A helical minibinder against a DUF1499 domain-containing protein

We start with a 73-residue minibinder of three helices, set against a DUF1499 domain-containing protein from Rhodospirillales.

Target sequence: MIGLIFSRGAEGVPPPQPLDFATLVLPSSPNTCLLTPSTAPGQGHLHHDPFPVTTEAAFAAIRAIAAGQPRTYPLADYPARFQAQWVVRSRLMNYPDIVVAEAAPAGDGTGLWLYSRSLLGRSDFGVNRARVMAWLGAFEDRLRRG

Starting design: MDEERKKLIEKIIEKLIKELNINIKKFIKGGGKNLEQYIDLLEAIADLYMFIEQVLFGGEAFTIEELKEILNR

Every complex here is a model, and every binding outcome is a prediction drawn from it, not a measurement.

The binder's second helix makes most of the contact. Its Leu35, Tyr38, Ile39 and Leu42 lie along the target helix carrying Val127, Ala130 and Ala134. Further along, binder Glu43 forms a salt bridge with target Arg71, Asp47 hydrogen-bonds to target Ser90, and Met50 and Phe51 meet target Tyr95. The first helix rests against the target loop holding Leu92 and Met93, and the third covers target Phe6. All mutations are in the binder, and each mutant is built on, and compared with, the best design so far.

1. With I39V, predicted affinity is higher. This second-helix residue touches target Ala130 as either isoleucine or valine. The smaller branched side chain may sit more comfortably against the target helix, but the contacts do not explain the gain. We carry Val39 forward.

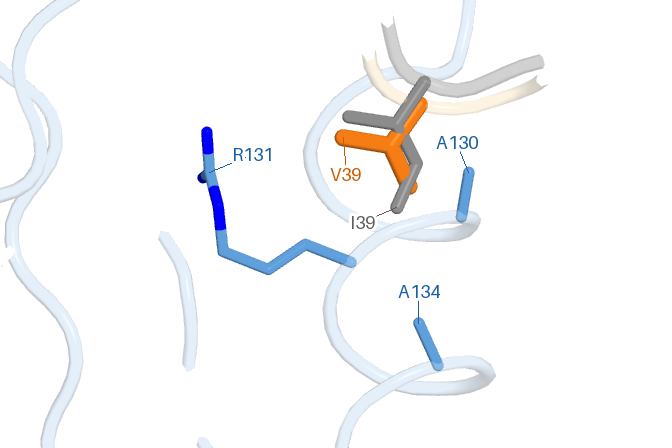
I39V beside target Ala130, Arg131 and Ala134, with the old side chain gray, the new one orange and target residues blue. In every panel, a dashed line is a polar contact in that particular model; some don't hold up in repeat predictions, and the text doesn't count them.

2. L35K+A46R+E66Q is superior by the score. Ala46, in the middle of the second helix, only grazes the target. Arg46 reaches a salt bridge with target Asp97, hydrogen-bonds to Ser118 and lies against Asp124, Phe125 and Val127, although it also approaches the positive Arg131. Binder Lys35 keeps target Ala134 but loses Met133, while Gln66, in the third helix, stays on target Phe6. A long, positive side chain reaching an acidic strand residue is the likeliest source of the gain, though the mutations come together. All three are carried forward.

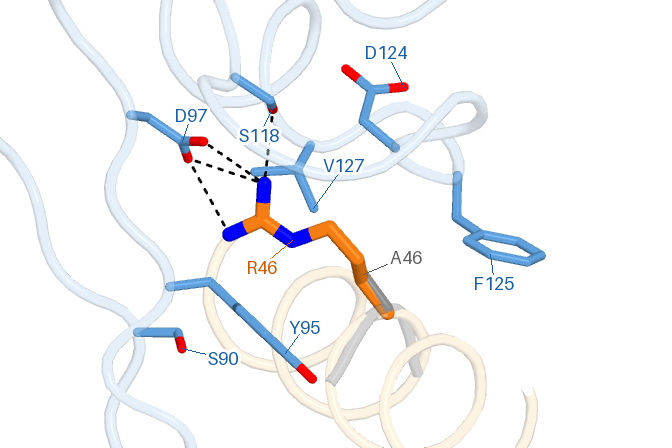
A46R among target Asp97, Ser118, Asp124, Phe125 and Val127.

3. I70V leaves predicted binding about the same. In the third helix, valine touches target Phe6 and Met93 just as isoleucine does, so this greasy patch seems content with one carbon less. Ile70 stays.

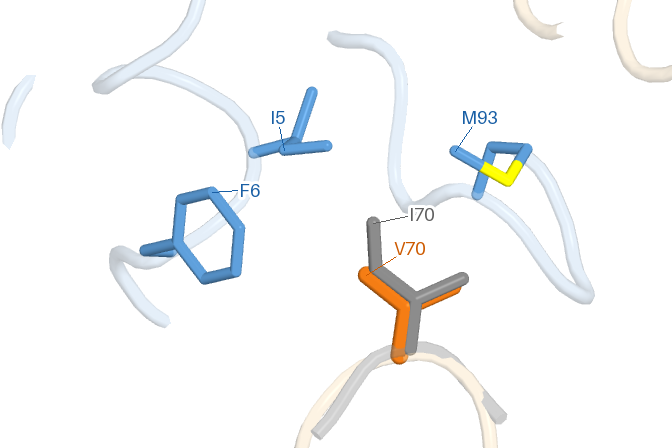
I70V near target Ile5, Phe6 and Met93.

4. The predicted effect of M50L is neutral. Methionine, late in the second helix, lies against target Tyr95 and Leu120; leucine keeps Tyr95 and trades Leu120 for Gly121. Either hydrophobic side chain appears to cover the aromatic ring adequately, and we keep Met50.

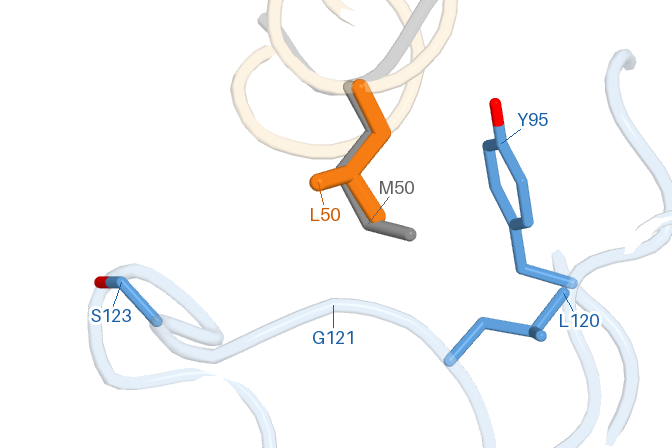
M50L with target Tyr95, Leu120 and Gly121.

5. For Q66R, computed binding holds steady. Arginine leans on target Phe6 from the third helix, as glutamine does, and binder Ala61 picks up target Ile2. The added charge finds no partner, which may be why it brings nothing. Gln66 remains.

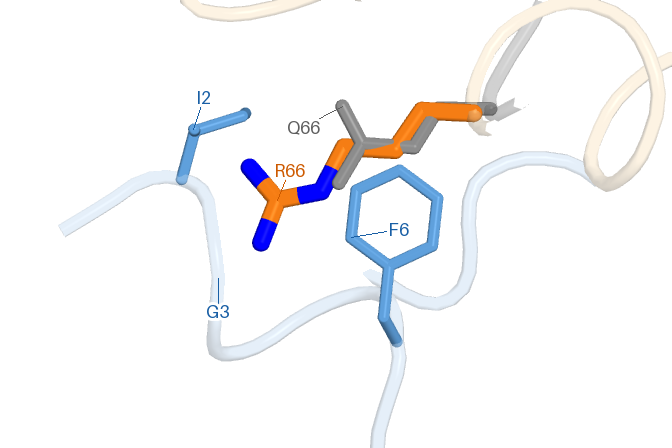
Q66R beside target Ile2 and Phe6.

6. Predicted binding is weaker with L42A+E43D+Q54M, all in the second helix. Ala42 keeps target Val127 but loses Gly126. In the best design so far, Glu43 forms salt bridges with target Arg71 and Arg131; the shorter Asp43 gives up these and Val127, staying on Ser90 and gaining a hydrogen bond to the Arg91 backbone. Met54 adds contact with target Tyr95, where glutamine has no lasting partner. Shortening two neighboring side chains may leave the target helix poorly covered, but no single mutation can be blamed. We set this mutant aside.

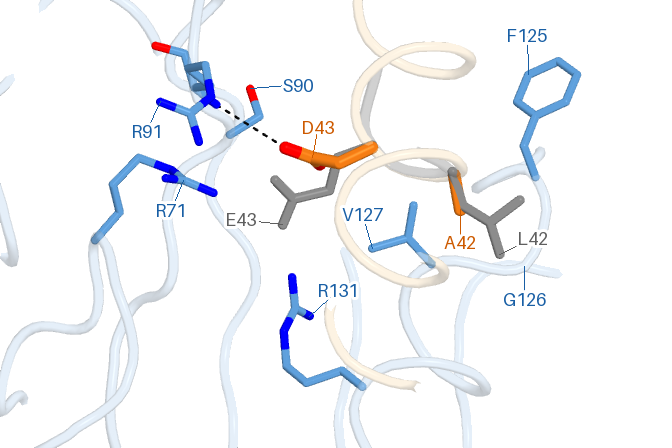
L42A+E43D facing target Arg71, Ser90, Gly126, Val127 and Arg131.

7. E69D makes no real difference to predicted affinity. Both acids touch target Phe6 from the third helix and neither forms a salt bridge, so the extra reach of glutamate seems unimportant. We stay with Glu69.

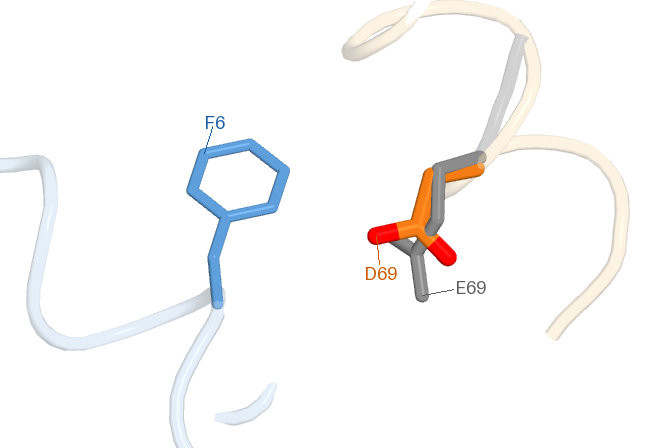
E69D next to target Phe6.

8. With I70Y, computed binding goes down. Tyrosine keeps this third-helix position on target Phe6 and Met93, adds Ile5 and hydrogen-bonds to the Met93 backbone. Elsewhere, however, binder Phe51 loses its backbone hydrogen bond to target Tyr95. Since isoleucine and valine both fit, the ring may be too bulky and may nudge the second helix out of place. Notice that more local contact need not make a better design. Ile70 stays.

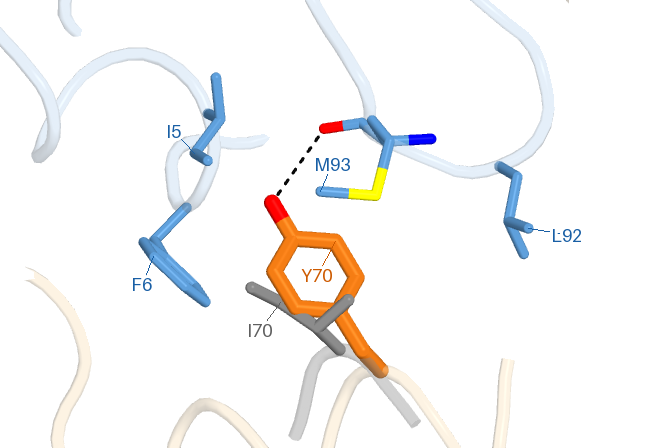
I70Y against target Ile5, Phe6 and Met93.

9. K15Q is level by the score. Lysine in the first helix rests on target Leu92, which glutamine only brushes. This peripheral contact apparently contributes little, and Lys15 is retained.

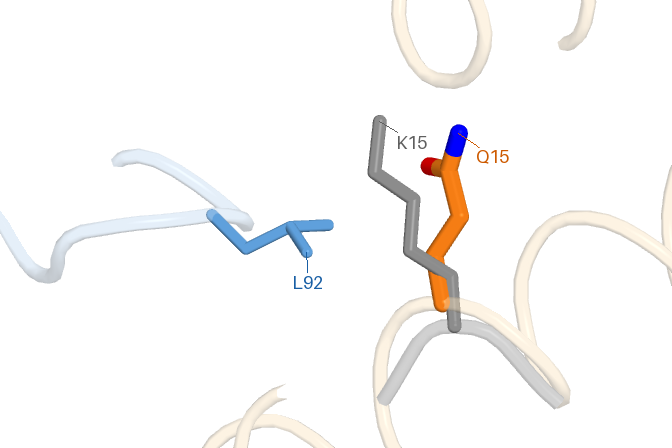
K15Q beside target Leu92.

10. Predicted binding is essentially unchanged by L42T. Threonine preserves leucine's contacts with target Gly126 and Val127. Nearby in the second helix, binder Asp40 loses a salt bridge to target Arg71, while Glu43 leaves target Val127, moves away from the like-charged Asp97 and hydrogen-bonds to the Arg91 backbone. These shifts may offset one another. We keep Leu42.

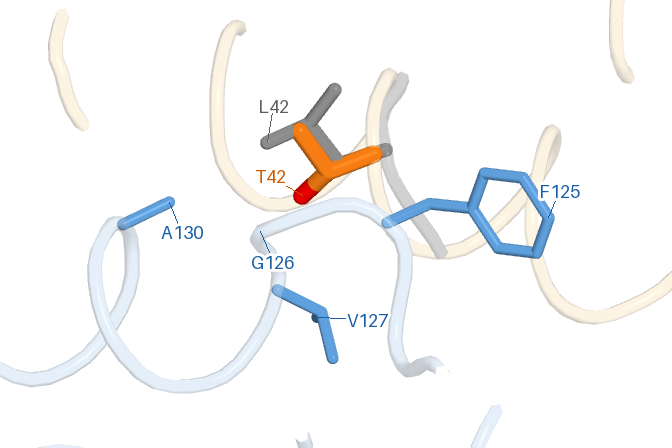
L42T near target Gly126 and Val127.

11. E36Q+E43D+R46M, all in the second helix, has a negative predicted effect. Position 36 hardly meets the target before or after. Asp43 keeps the salt bridge to target Arg71 but loses Arg131. Met46 still lies on target Asp124 and Phe125, but it loses Val127 and cannot supply arginine's salt bridge to Asp97 or its hydrogen bond to Ser118. Losing that polar anchor is a plausible cause, although it is not tested alone. None of these mutations is kept.

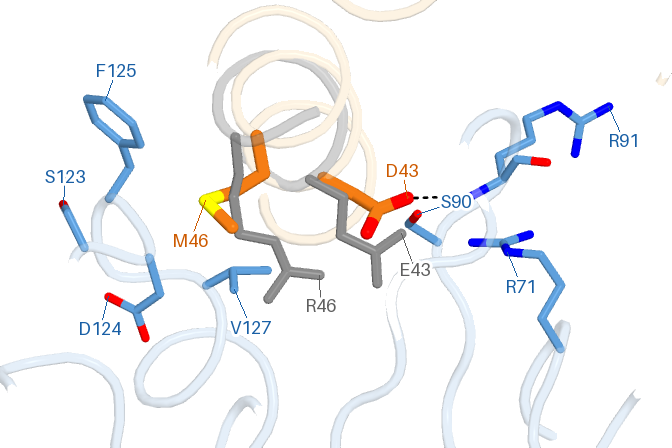
E43D+R46M with target Arg71, Ser90, Asp124 and Phe125.

12. After E43L, predicted affinity is about where it was. In the middle of the second helix, leucine touches only target Val127, abandoning the salt bridges to Arg71 and Arg131 and the contact with Ser90. It also removes a negative charge near target Asp97, and binder Arg46 is no longer close to target Arg131. Relief of repulsion may balance the lost attraction, so a salt bridge has to be judged with its neighbors. Glu43 remains.

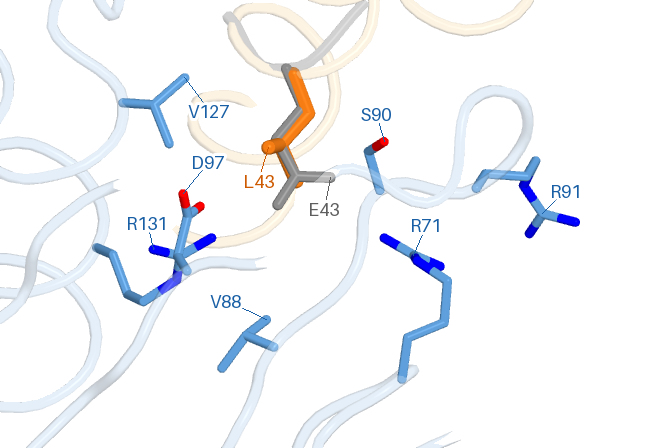
E43L among target Arg71, Ser90, Asp97, Val127 and Arg131.

13. E19A+M50L+G58D neither raises nor lowers computed binding appreciably. In the first helix, Glu19 by now only skims target Arg91, and alanine touches Leu92 instead. Leu50 again keeps target Tyr95 and exchanges Leu120 for Gly121. Loop position 58 has no persistent target contact as glycine or aspartate. These look like peripheral or conservative changes, and we adopt none.

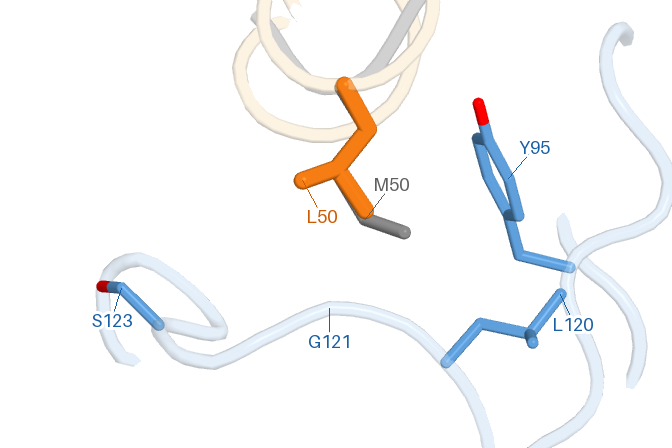
M50L beside target Tyr95, Leu120 and Gly121.

14. Y38E+R46N+D47Y, all in the second helix, is far inferior by the score. Glu38 nearly lets go of target Ala130, which tyrosine covers. Asn46 retains target Asp124 and Phe125 but reaches neither Asp97 nor Ser118. Tyr47 hydrogen-bonds to target Asp97, but forfeits aspartate's hydrogen bonds to Ser90 and the Met93 backbone. The salt bridge from binder Asp40 to target Arg71 goes too. Disrupting neighboring polar anchors together probably explains much of the drop, though we cannot apportion it. The mutant is discarded.

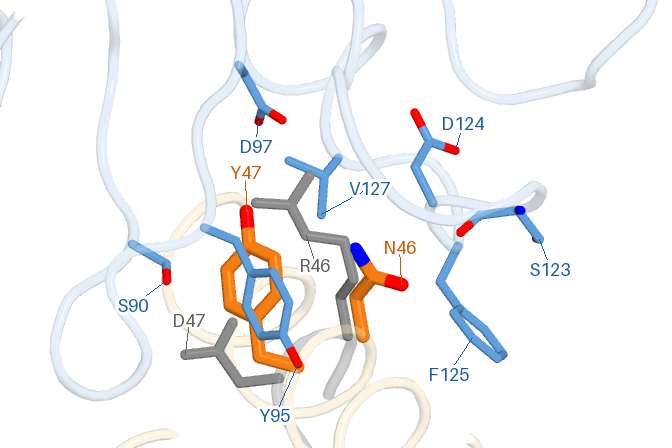
R46N+D47Y facing target Ser90, Tyr95, Asp97, Asp124 and Phe125.

15. K15M has a neutral predicted effect. Methionine rests on target Leu92 much as the carbon chain of lysine does. Together with the glutamine mutant, this suggests that the first helix needs no charge here. Lys15 stays.

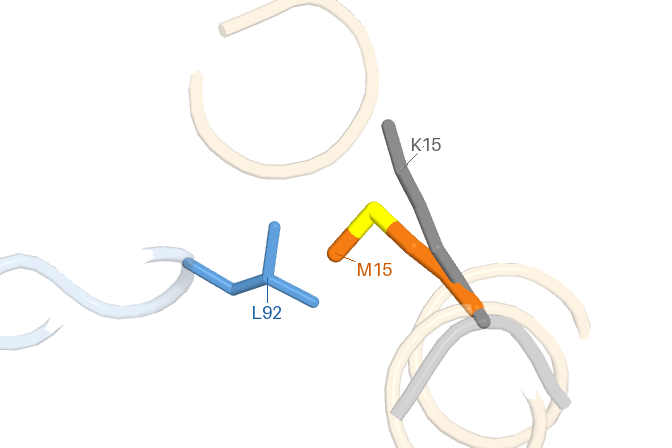
K15M next to target Leu92.

16. With K7E+Y49F+I70V, predicted binding is comparable. Position 7, in the first helix, makes no sustained target contact with either charge. In the second helix, Phe49 meets target Phe125 as tyrosine does, suggesting that the hydroxyl is dispensable. Val70 again holds target Phe6 and Met93. The best design so far stands.

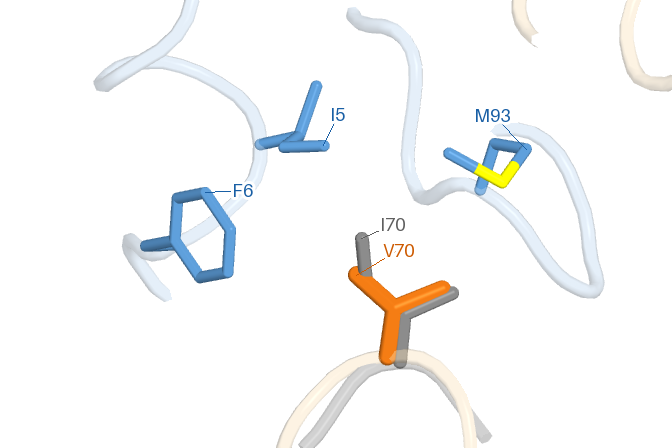
I70V with target Ile5, Phe6 and Met93.

17. Computed binding stays much the same for Q66D. Aspartate touches target Phe6, like glutamine and arginine before it. This third-helix position seems indifferent to charge, which makes E66Q an unlikely source of the gain in mutant 2. We retain Gln66.

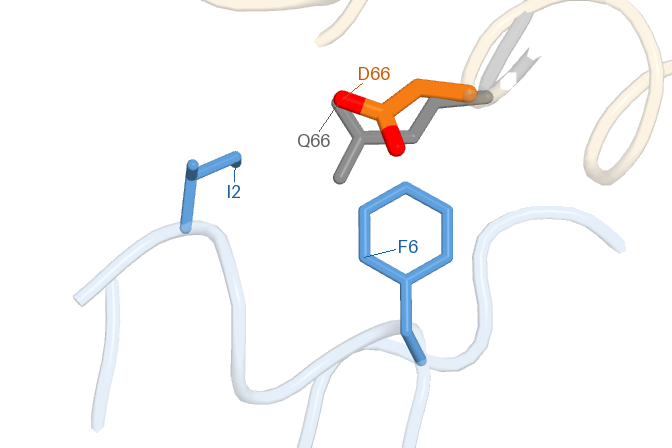
Q66D near target Ile2 and Phe6.

18. Predicted affinity is lower for R46K+M50Y+F62L. In the second helix, Lys46 preserves the salt bridge to target Asp97 but loses Ser118 and Val127. Tyr50 stays on target Tyr95, swaps Leu120 for Gly121 and hydrogen-bonds to the Ser123 backbone. In the loop, Leu62 keeps target Phe6 and trades Ile5 for Ile2. Binder Phe51 also loses its backbone hydrogen bond to target Tyr95, as in mutant 8. Charge alone may not replace arginine's broad, hydrogen-bonding tip, but the bulkier residue at 50 or the smaller one at 62 could also be responsible. We keep none of them.

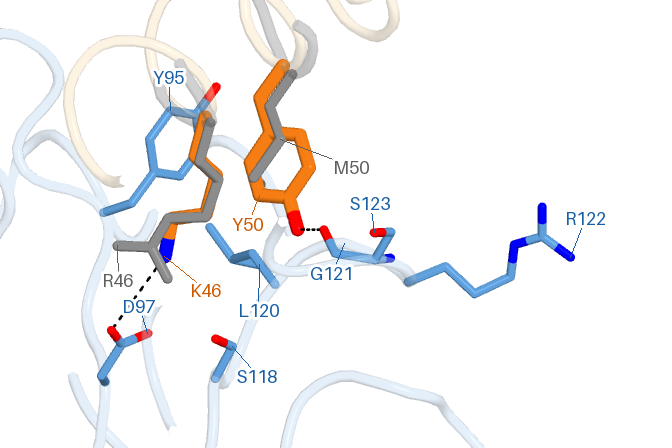
R46K+M50Y among target Tyr95, Asp97, Ser118, Leu120 and Ser123.

19. L42M+E43D+D47E, all in the second helix, is roughly equal by the score. Met42 keeps target Val127 but not Gly126, and Asp43 retains only Ser90, without salt bridges. Glu47 preserves aspartate's hydrogen bonds to target Ser90 and the Met93 backbone and adds one to the Leu92 backbone, perhaps making up for the losses. Asp43 is therefore tolerable in this setting, which cautions against blaming it alone for mutants 6 and 11. This combination is not adopted.

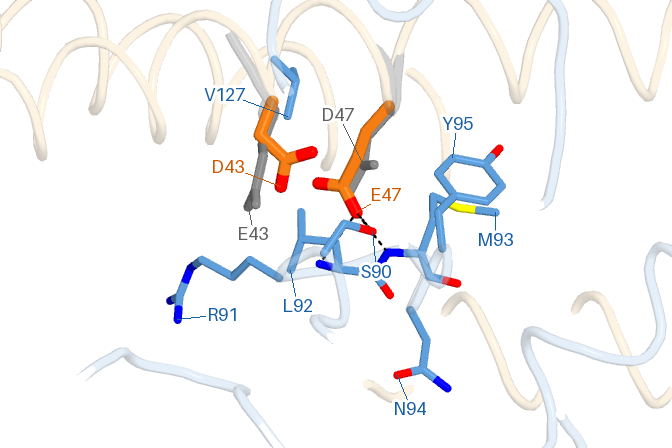
E43D+D47E beside target Ser90, Leu92, Met93 and Tyr95.

The best design overall is mutant 2, which carries L35K+I39V+A46R+E66Q. Its predicted binding is stronger than that of the starting design, and its interface is modeled with confidence.

Final design: MDEERKKLIEKIIEKLIKELNINIKKFIKGGGKNKEQYVDLLEAIRDLYMFIEQVLFGGEAFTIEQLKEILNR

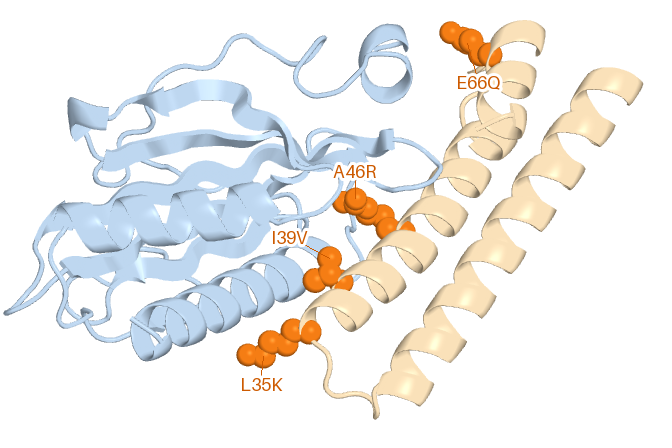
The whole final complex, with the target pale blue, the binder pale orange and the side chains that differ from the start as orange spheres.

So what does this target want? The predictions favor a binder whose second helix carries a polar center with hydrophobic packing on either side. At binder position 46 they favor arginine, reaching target Asp97 and Ser118. Every mutant that replaces it fares worse, although each carries other mutations too. At 47 they favor an acid, aspartate or glutamate, that hydrogen-bonds to target Ser90 and the Met93 backbone.

Around that center, the models favor valine over isoleucine at binder position 39, against target Ala130. They accept leucine, threonine or methionine at 42 against target Val127, either aromatic tried at 49 against Phe125, methionine or leucine at 50 against Tyr95, and isoleucine or valine at 70 against Phe6 and Met93. Binder positions 15, 66 and 69 are permissive, and the salt bridges from 43 appear expendable.

The predictions argue against tyrosine at 70 and against combinations that strip the polar contacts from 46 and 47. More tentatively, they warn against shrinking 42 and 43 together, and against bulky substitutions that accompany loss of the backbone hydrogen bond between binder Phe51 and target Tyr95.